The target is the HTH-type transcriptional regulator GlvR from Thomasclavelia ramosa.

Target sequence: MLINQLDDEIIKNLSQSELYILHYVYDHPDEVIDMSIQELAKAVAFSSATILRFCKKLNFSGFAEFKFALKQQNKEIANLKKPISSMDSITSLYDDID

Starting binder sequence: MSELEKEIEEIVDNYIEFAVKLVRLGVSSDELKWLAPHLVPRIRKVAAGEDPEKVERLAEKAAEKLLAAIEEAEKEREEAEQQ

Here is the predicted structure of the unmutated complex.
Amino acid sequence: MLINQLDDEIIKNLSQSELYILHYVYDHPDEVIDMSIQELAKAVAFSSATILRFCKKLNFSGFAEFKFALKQQNKEIANLKKPISSMDSITSLYDDID
Amino acid sequence: MSELEKEIEEIVDNYIEFAVKLVRLGVSSDELKWLAPHLVPRIRKVAAGEDPEKVERLAEKAAEKLLAAIEEAEKEREEAEQQ
Repeated sequence: MLINQLDDEIIKNLSQSELYILHYVYDHPDEVIDMSIQELAKAVAFSSATILRFCKKLNFSGFAEFKFALKQQNKEIANLKKPISSMDSITSLYDDID
Repeated sequence: MSELEKEIEEIVDNYIEFAVKLVRLGVSSDELKWLAPHLVPRIRKVAAGEDPEKVERLAEKAAEKLLAAIEEAEKEREEAEQQ
């Protein structure tokens, strides 16, 4: 998850507006990667300047770098959603019928 | 569990996971209370095809579950600080 990859000290110091933006990204990860900064600003009802400051506060050079990092995280999350090791025994799913 | 109930549970679980993580990192519950009124219209939109009374019940239950999880995480953090 994006939160797990961010510095804890950065997260603690986020403003209310920045927490709102962070939550939106957390909740819409596949949509945000296809948005322009203007589209995201409209979606969260903040200015593009606010979005840019959010990205810079998270130590990205700007929105493009932020989106690239988000794309990498989404790829990792998608790989983790594939069958879990507790499902190494696929037959255990079928044995639950009894 | 219906497709609707699974979708709602996923949405609520995502809100809870976000909020609890931040509480454990020291964000106060007061700074996260806005998540509940933000969650309610999200549930209403997803359940819009249902009976209006059921939609309100689902939204209320979702908000209650979120707030309870936030309070629980804050209590756990306060107990840990007393050690």

Every structure and binding effect described here is a computed prediction, and none has been measured.

## Round 1: Leu25

Does Leu25→Lys leave the binder's affinity intact? Predicted affinity actually rises sharply, and this becomes the baseline.

On the binder's first helix, Leu25 lies against the target's Asp8 and Ile11. Lysine keeps both contacts, reaches Ile3 and forms a salt bridge with Asp8. Its greasy stem and charged tip likely suit this mixed patch, outweighing a backbone hydrogen bond lost between the binder's Glu31 and the target's Gln16.

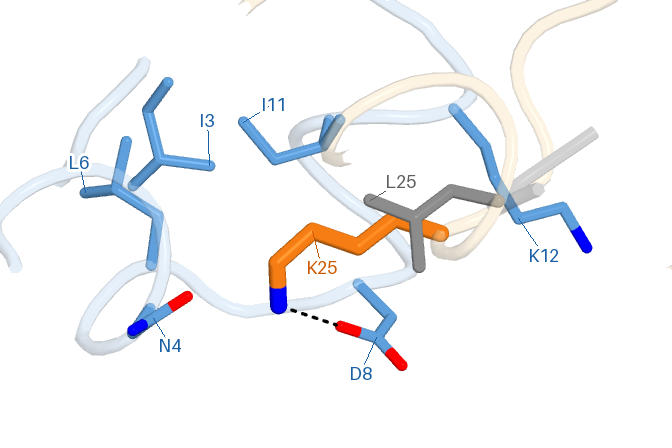
Leu25→Lys near the target's Ile3, Asp8 and Ile11, with the old side chain gray, the new one orange and target residues blue. These views use one predicted model apiece and draw its polar contacts as dashes; the text counts only contacts that most of the models share.

## Round 2: Phe18 and Glu31

Does Phe18→Tyr + Glu31→Tyr weaken or strengthen association with the target? It is predicted to weaken it greatly.

Phe18, on the first helix, nestles among the target's Ile3, Leu22, His23 and Tyr26, while Glu31, on the second, only grazes Gln16 and Leu19. The variant yields no reliable model of the complex. A hydroxyl may fit poorly in Phe18's largely nonpolar site, but either substitution could be responsible.

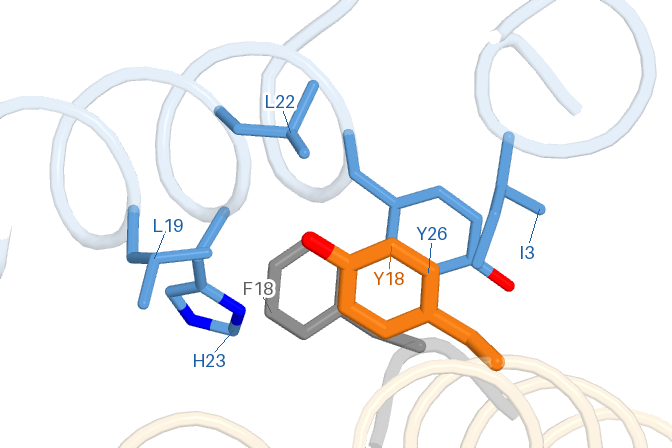
Phe18→Tyr amid the target's Ile3, Leu22, His23 and Tyr26.

## Round 3: Tyr15

Does Tyr15→Asn leave binding intact? No, it impairs predicted binding.

Tyr15, on the first helix, rests against the target's His23. Asparagine instead hydrogen-bonds to His23 and Asp27. Nearby, the binder's Asn14 and Glu17 stop packing against the target's Tyr26, and Asn14 loses its bond to Asp27. Although backbone hydrogen bonds appear elsewhere, the new polar contacts seem a poor trade for the ring.

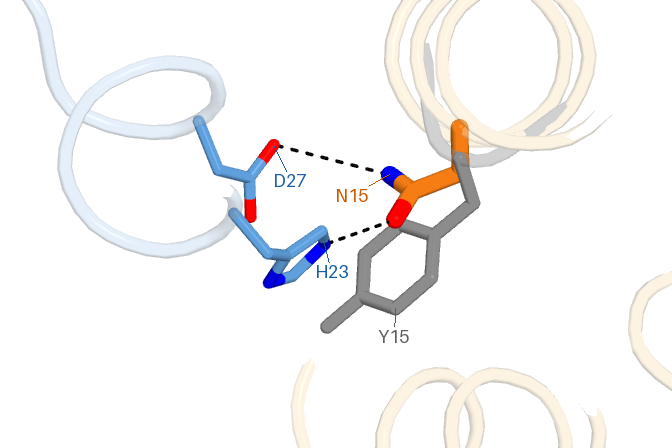
Tyr15→Asn beside the target's His23 and Asp27.

## Round 4: Tyr15

Does affinity survive Tyr15→Lys? No, predicted affinity drops steeply.

Lysine packs against and hydrogen-bonds to the target's His23, and adds a salt bridge to Asp27. But the binder's Asn14 loses its bond to Asp27, Glu17 its packing on the target's Tyr26, and His38 its bond to the target's Tyr20. A flexible chain may support this face less well than a ring.

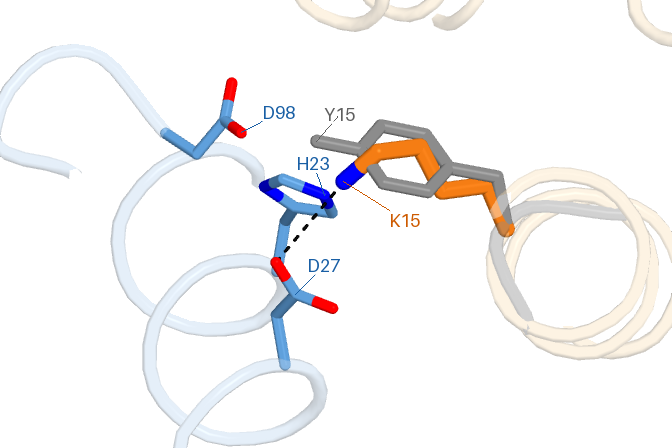
Tyr15→Lys near the target's His23 and Asp27, with the old binder laid onto the new pose.

## Round 5: Gly26

Does Gly26→Gln loosen or tighten the complex? It loosens it, according to the prediction.

Gly26, in the loop after the binder's first helix, hardly meets the target's Lys12. Glutamine packs against that lysine, and the binder's Lys25 gains a bond to the target's Asn4 backbone, but the binder's Leu22 leaves the target's Ile11. The turn may need glycine's backbone freedom.

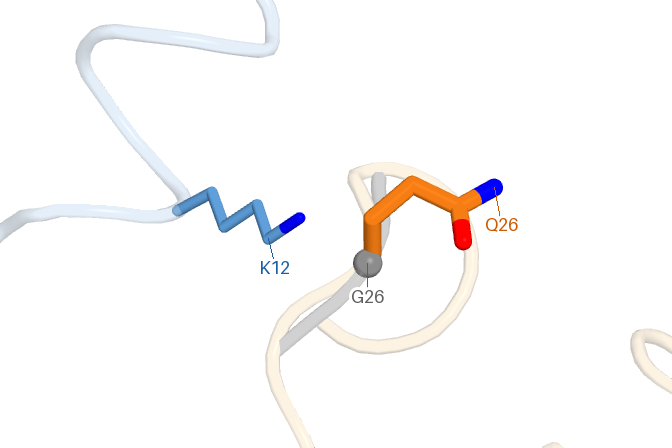
Gly26→Gln next to the target's Lys12.

## Round 6: Lys25

Is binding preserved with Lys25→His? No, modelled binding suffers.

Histidine still touches the target's Ile11, but offers Asp8 a hydrogen bond in place of a salt bridge and misses Ile3. The binder's Leu22 also loses Ile11. Shorter and usually neutral, histidine probably lacks the reach and charge that serve lysine here.

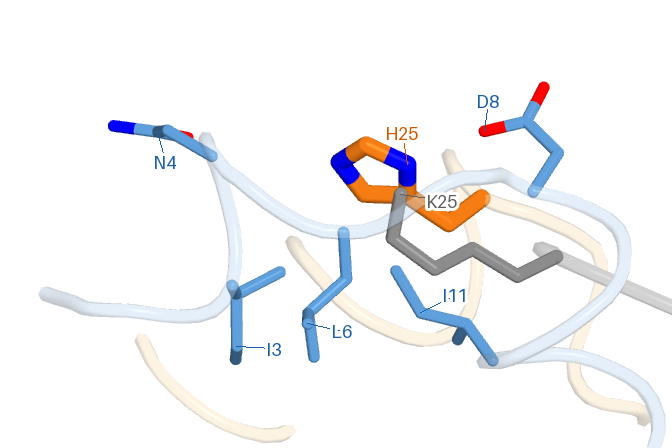
Lys25→His near the target's Ile3, Asp8 and Ile11.

## Round 7: Tyr15

Does Tyr15→Ser leave affinity intact? No, computed affinity falls a long way.

Serine replaces the packing against the target's His23 with a hydrogen bond. Asparagine and lysine also bond to that histidine and also fare worse, which suggests that tyrosine's broad surface matters more than a polar link.

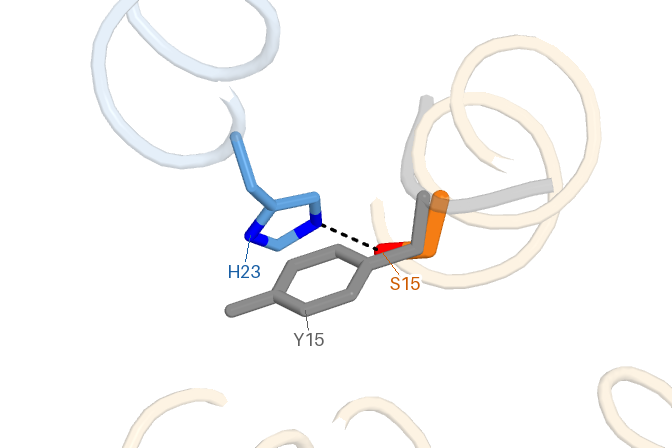
Tyr15→Ser beside the target's His23, with the old binder laid onto the new pose.

## Round 8: Lys25

Does Lys25→Glu weaken or strengthen the association? The prediction is a much weaker one.

No dependable binding arrangement emerges, so there are no new contacts to read. Reversing the charge would remove the salt bridge and put an acid beside the target's Asp8, making repulsion a likely cause.

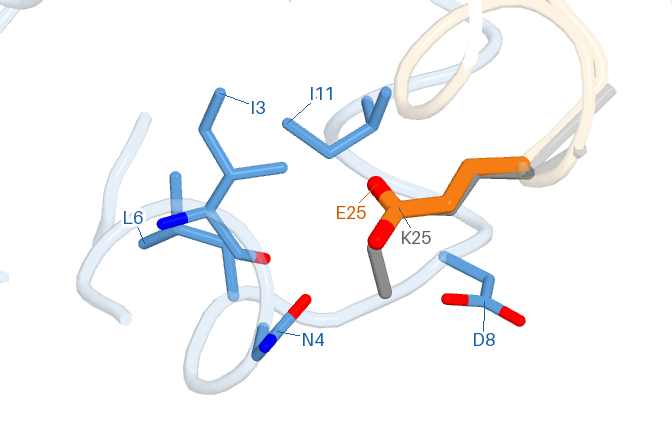
Lys25→Glu near the target's Asp8 and Ile11, with the variant laid onto the baseline's pose.

## Round 9: Asn14

Does binding hold up under Asn14→Glu? No, it is predicted to be badly impaired.

Asn14, on the first helix, lies against the target's Tyr26 and hydrogen-bonds to Asp27. Glutamate touches both, but gives up the hydrogen bond and brings its negative charge close to Asp27. Again, facing acids probably repel.

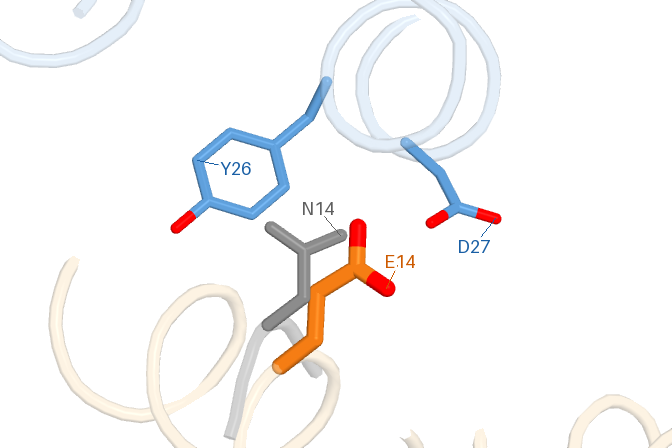
Asn14→Glu beside the target's Tyr26 and Asp27.

## Round 10: Lys25 and Arg42

Does Lys25→Leu + Arg42→Val leave affinity intact? No, expected affinity drops sharply.

The pair removes the salt bridges from Lys25 to the target's Asp8 and from Arg42, on the second helix, to the target's Asp27. The complex can no longer be modelled with confidence. Round 1 already shows leucine to be inferior at 25, but the cost of valine alone is unknown.

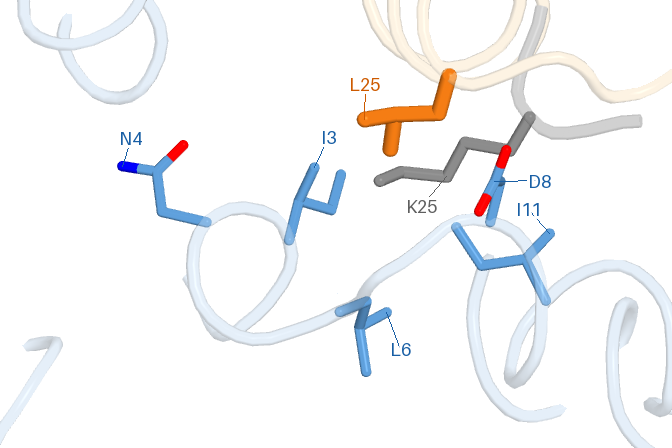
Lys25→Leu near the target's Ile3, Asp8 and Ile11.

## Round 11: Asn14

Does Asn14→Arg weaken or strengthen the association? It strengthens it in the prediction, and joins Lys25 in the baseline.

Arginine keeps the packing against the target's Tyr26 and hydrogen-bonds to it, including to its backbone. Asparagine's bond to Asp27 goes, as does the bond from the binder's His38 to the target's Tyr20. A long hydrogen-bond donor seems to suit this spot, and positive charge near Asp27 may help too.

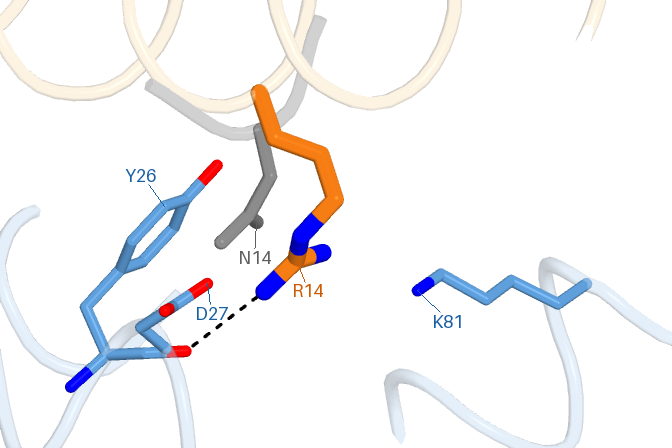
Asn14→Arg near the target's Tyr26 and Asp27.

## Round 12: Phe18 and Lys25

Does Phe18→Leu + Lys25→Arg leave binding intact? No, predicted binding is far poorer.

Both substitutions look conservative, yet no credible complex results. Leucine may underfill the site around the target's Leu22 and Tyr26. Arginine keeps the charge, but may not reproduce lysine's fit against Asp8 and the Leu6 backbone of the target. Their effects cannot be separated.

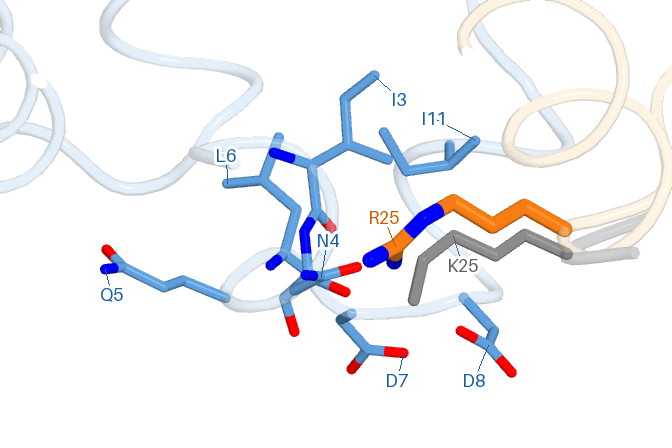
Lys25→Arg near the target's Leu6, Asp8 and Ile11, with the variant laid onto the baseline's pose.

## Round 13: Tyr15 and Leu32

Is affinity maintained with Tyr15→Val + Leu32→Tyr? No, computed affinity plunges.

Valine removes the ring that meets the target's His23, while tyrosine enlarges a second-helix residue that only brushes the target's Leu19. The binder's placement becomes uncertain. The result fits the earlier losses at 15, though added bulk at 32 could contribute.

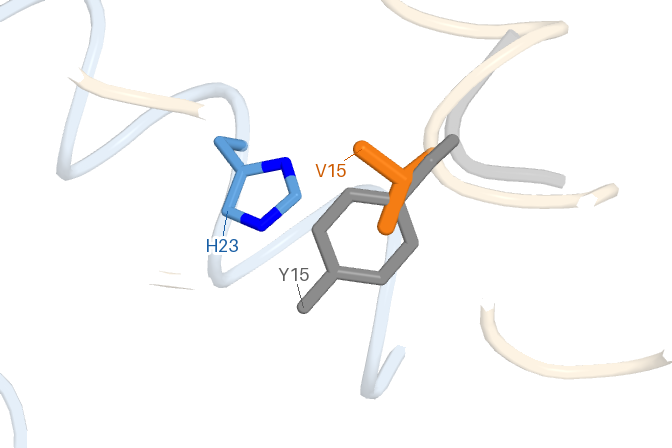
Tyr15→Val beside the target's His23.

## Round 14: Tyr15

With Arg14 now in place, does Tyr15→Asn weaken or strengthen the association? It again weakens the modelled association.

Asparagine swaps packing on the target's His23 for a hydrogen bond. The binder shifts, and its Trp34 loses contact with the target's Gln16. Tyrosine's advantage thus holds with either neighbor at 14, perhaps because it helps seat the binder.

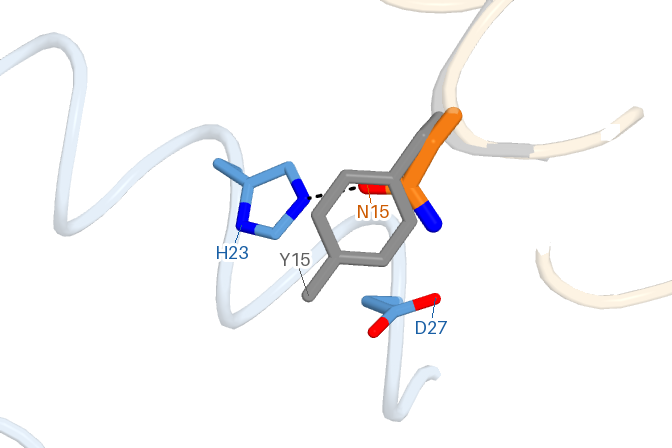
Tyr15→Asn near the target's His23 and Asp27, with the old binder laid onto the new pose.

## Round 15: Arg14 and Lys21

Does Arg14→Met + Lys21→Asn leave binding unharmed? No, the predicted damage is large.

Methionine lies against the target's Tyr26 and Asp27 but loses arginine's hydrogen bonds. Farther along the first helix, Lys21 skims the target's Met1, Ile3 and Asn4, and asparagine settles against Met1. The lost bonds are a plausible cause, though neither substitution is tested alone.

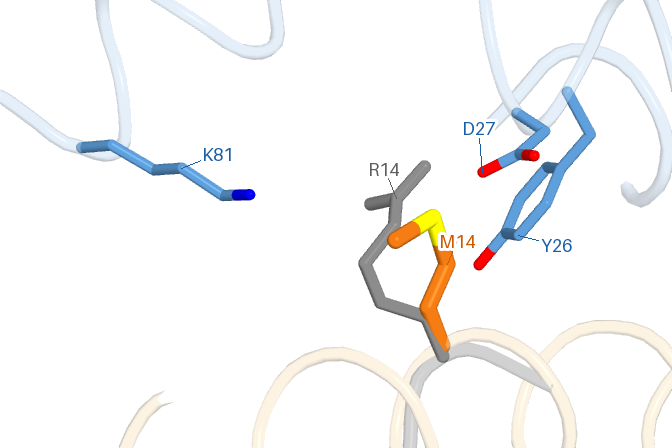
Arg14→Met near the target's Tyr26 and Asp27.

## Round 16: Arg14 and Leu35

Does Arg14→Lys + Leu35→Trp leave affinity intact? No, predicted affinity is much lower.

The variant has no trustworthy docked structure. Lysine keeps the charge but may not match arginine's bonding to the target's Tyr26. Tryptophan may crowd the target's His23, which Leu35 touches from the second helix. Either could explain the loss.

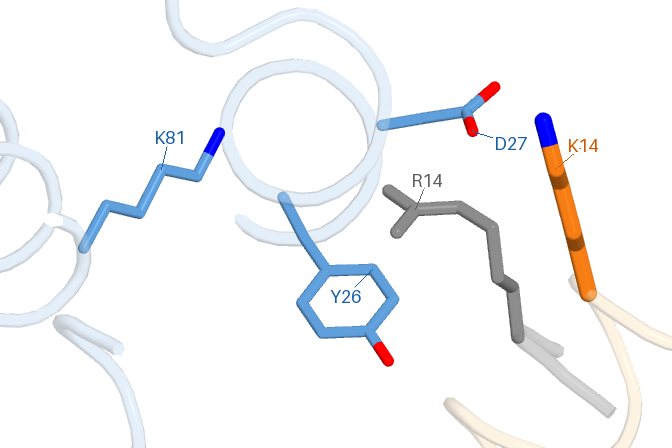
Arg14→Lys near the target's Tyr26 and Asp27.

## Round 17: Lys21 and Glu31

Does Lys21→Ile + Glu31→Arg weaken or strengthen the association? It is predicted to strengthen it, and both substitutions enter the baseline.

Both old residues make only glancing contact. Isoleucine now packs against the target's Ile3, a natural nonpolar match. Arg31 hydrogen-bonds to the target's Lys12 and Leu14 backbones and to Gln16, and lies along Gln16 and Leu19. Arginine's long reach and donor-rich tip suit exposed backbone carbonyls.

In exchange, the binder's Leu22 loses the target's Ile3, and Trp34 loses Gln16 and Leu19. The gain belongs to the pair, since neither substitution is tried separately.

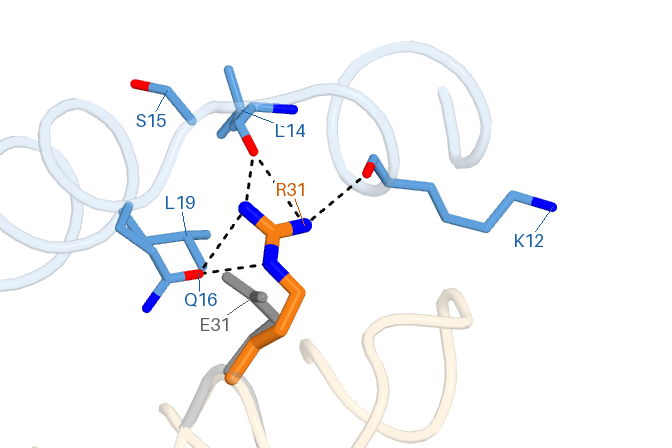
Glu31→Arg near the target's Lys12, Leu14, Gln16 and Leu19.

## Round 18: Leu32 and Trp34

Does binding withstand Leu32→Phe + Trp34→Leu? No, modelled binding deteriorates greatly.

Phe32 gains a contact with the target's Leu19, where leucine had no consistent partner. But Trp34, on the second helix, covers the target's Tyr20 and His23, and its replacement meets only Gln16. The binder's Leu35 also slides from His23 to Leu19, and Arg14 loses a backbone bond with the target's Tyr26. Uncovering the target's rings may be the main cost, though both substitutions could matter.

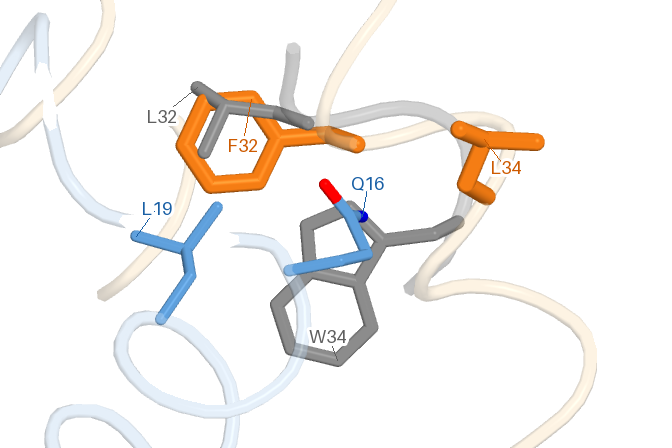
Leu32→Phe + Trp34→Leu near the target's Gln16 and Leu19, with the old binder laid onto the new pose.

## Round 19: Phe18

Does Phe18→Ala leave affinity intact? No, predicted affinity falls heavily.

Alanine still touches the target's Tyr26 but loses Ile3, Leu22 and His23, and the binder's Arg14 gives up a backbone bond with Tyr26. This single substitution points to the phenyl ring as a central anchor.

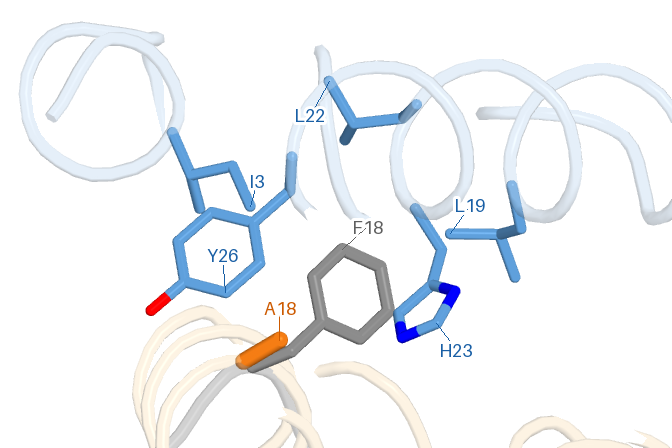
Phe18→Ala amid the target's Ile3, Leu22, His23 and Tyr26.

## What this target wants

The best design is the round 17 baseline, carrying Asn14→Arg + Lys21→Ile + Leu25→Lys + Glu31→Arg. It is predicted to bind far better than the start, with a confidently modelled interface.

Final binder sequence: MSELEKEIEEIVDRYIEFAVILVRKGVSSDRLKWLAPHLVPRIRKVAAGEDPEKVERLAEKAAEKLLAAIEEAEKEREEAEQQ

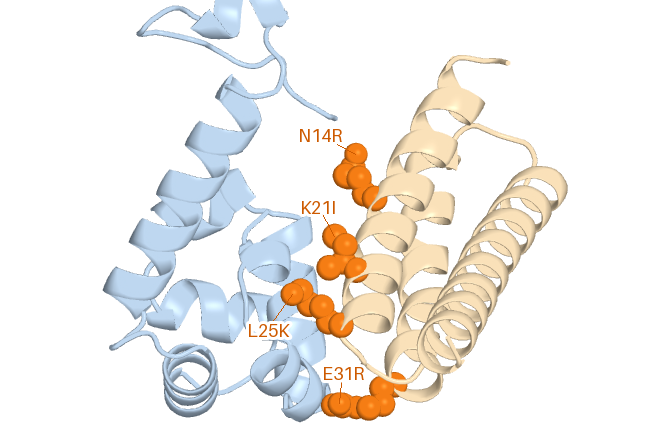
The final complex, with the target pale blue, the binder pale orange and side chains that differ from the start as orange spheres.

The predictions favor an aromatic center on the binder: Phe18 among the target's Ile3, Leu22, His23 and Tyr26, Tyr15 against His23, and probably Trp34 across Tyr20 and His23. Smaller nonpolar residues extend it, with the binder's Ile21 on the target's Ile3, its Leu22 and Val27 on Ile11, and its Leu35 on His23.

Around that center, they favor long, positively charged side chains. Lys25 pairs with the target's Asp8 while packing on Ile11. Arg14 bonds to Tyr26 and, in the final model, joins Arg42 in salt bridging to Asp27. Arg31 reaches the target's backbone at Lys12 and Leu14, although its benefit is seen only together with Ile21.

The predictions argue against acids at binder positions 14 and 25, shrinking Phe18, trading Tyr15's ring for a polar contact, and replacing the loop's Gly26 with glutamine. Here, a new hydrogen bond or salt bridge tends not to pay when it displaces good packing.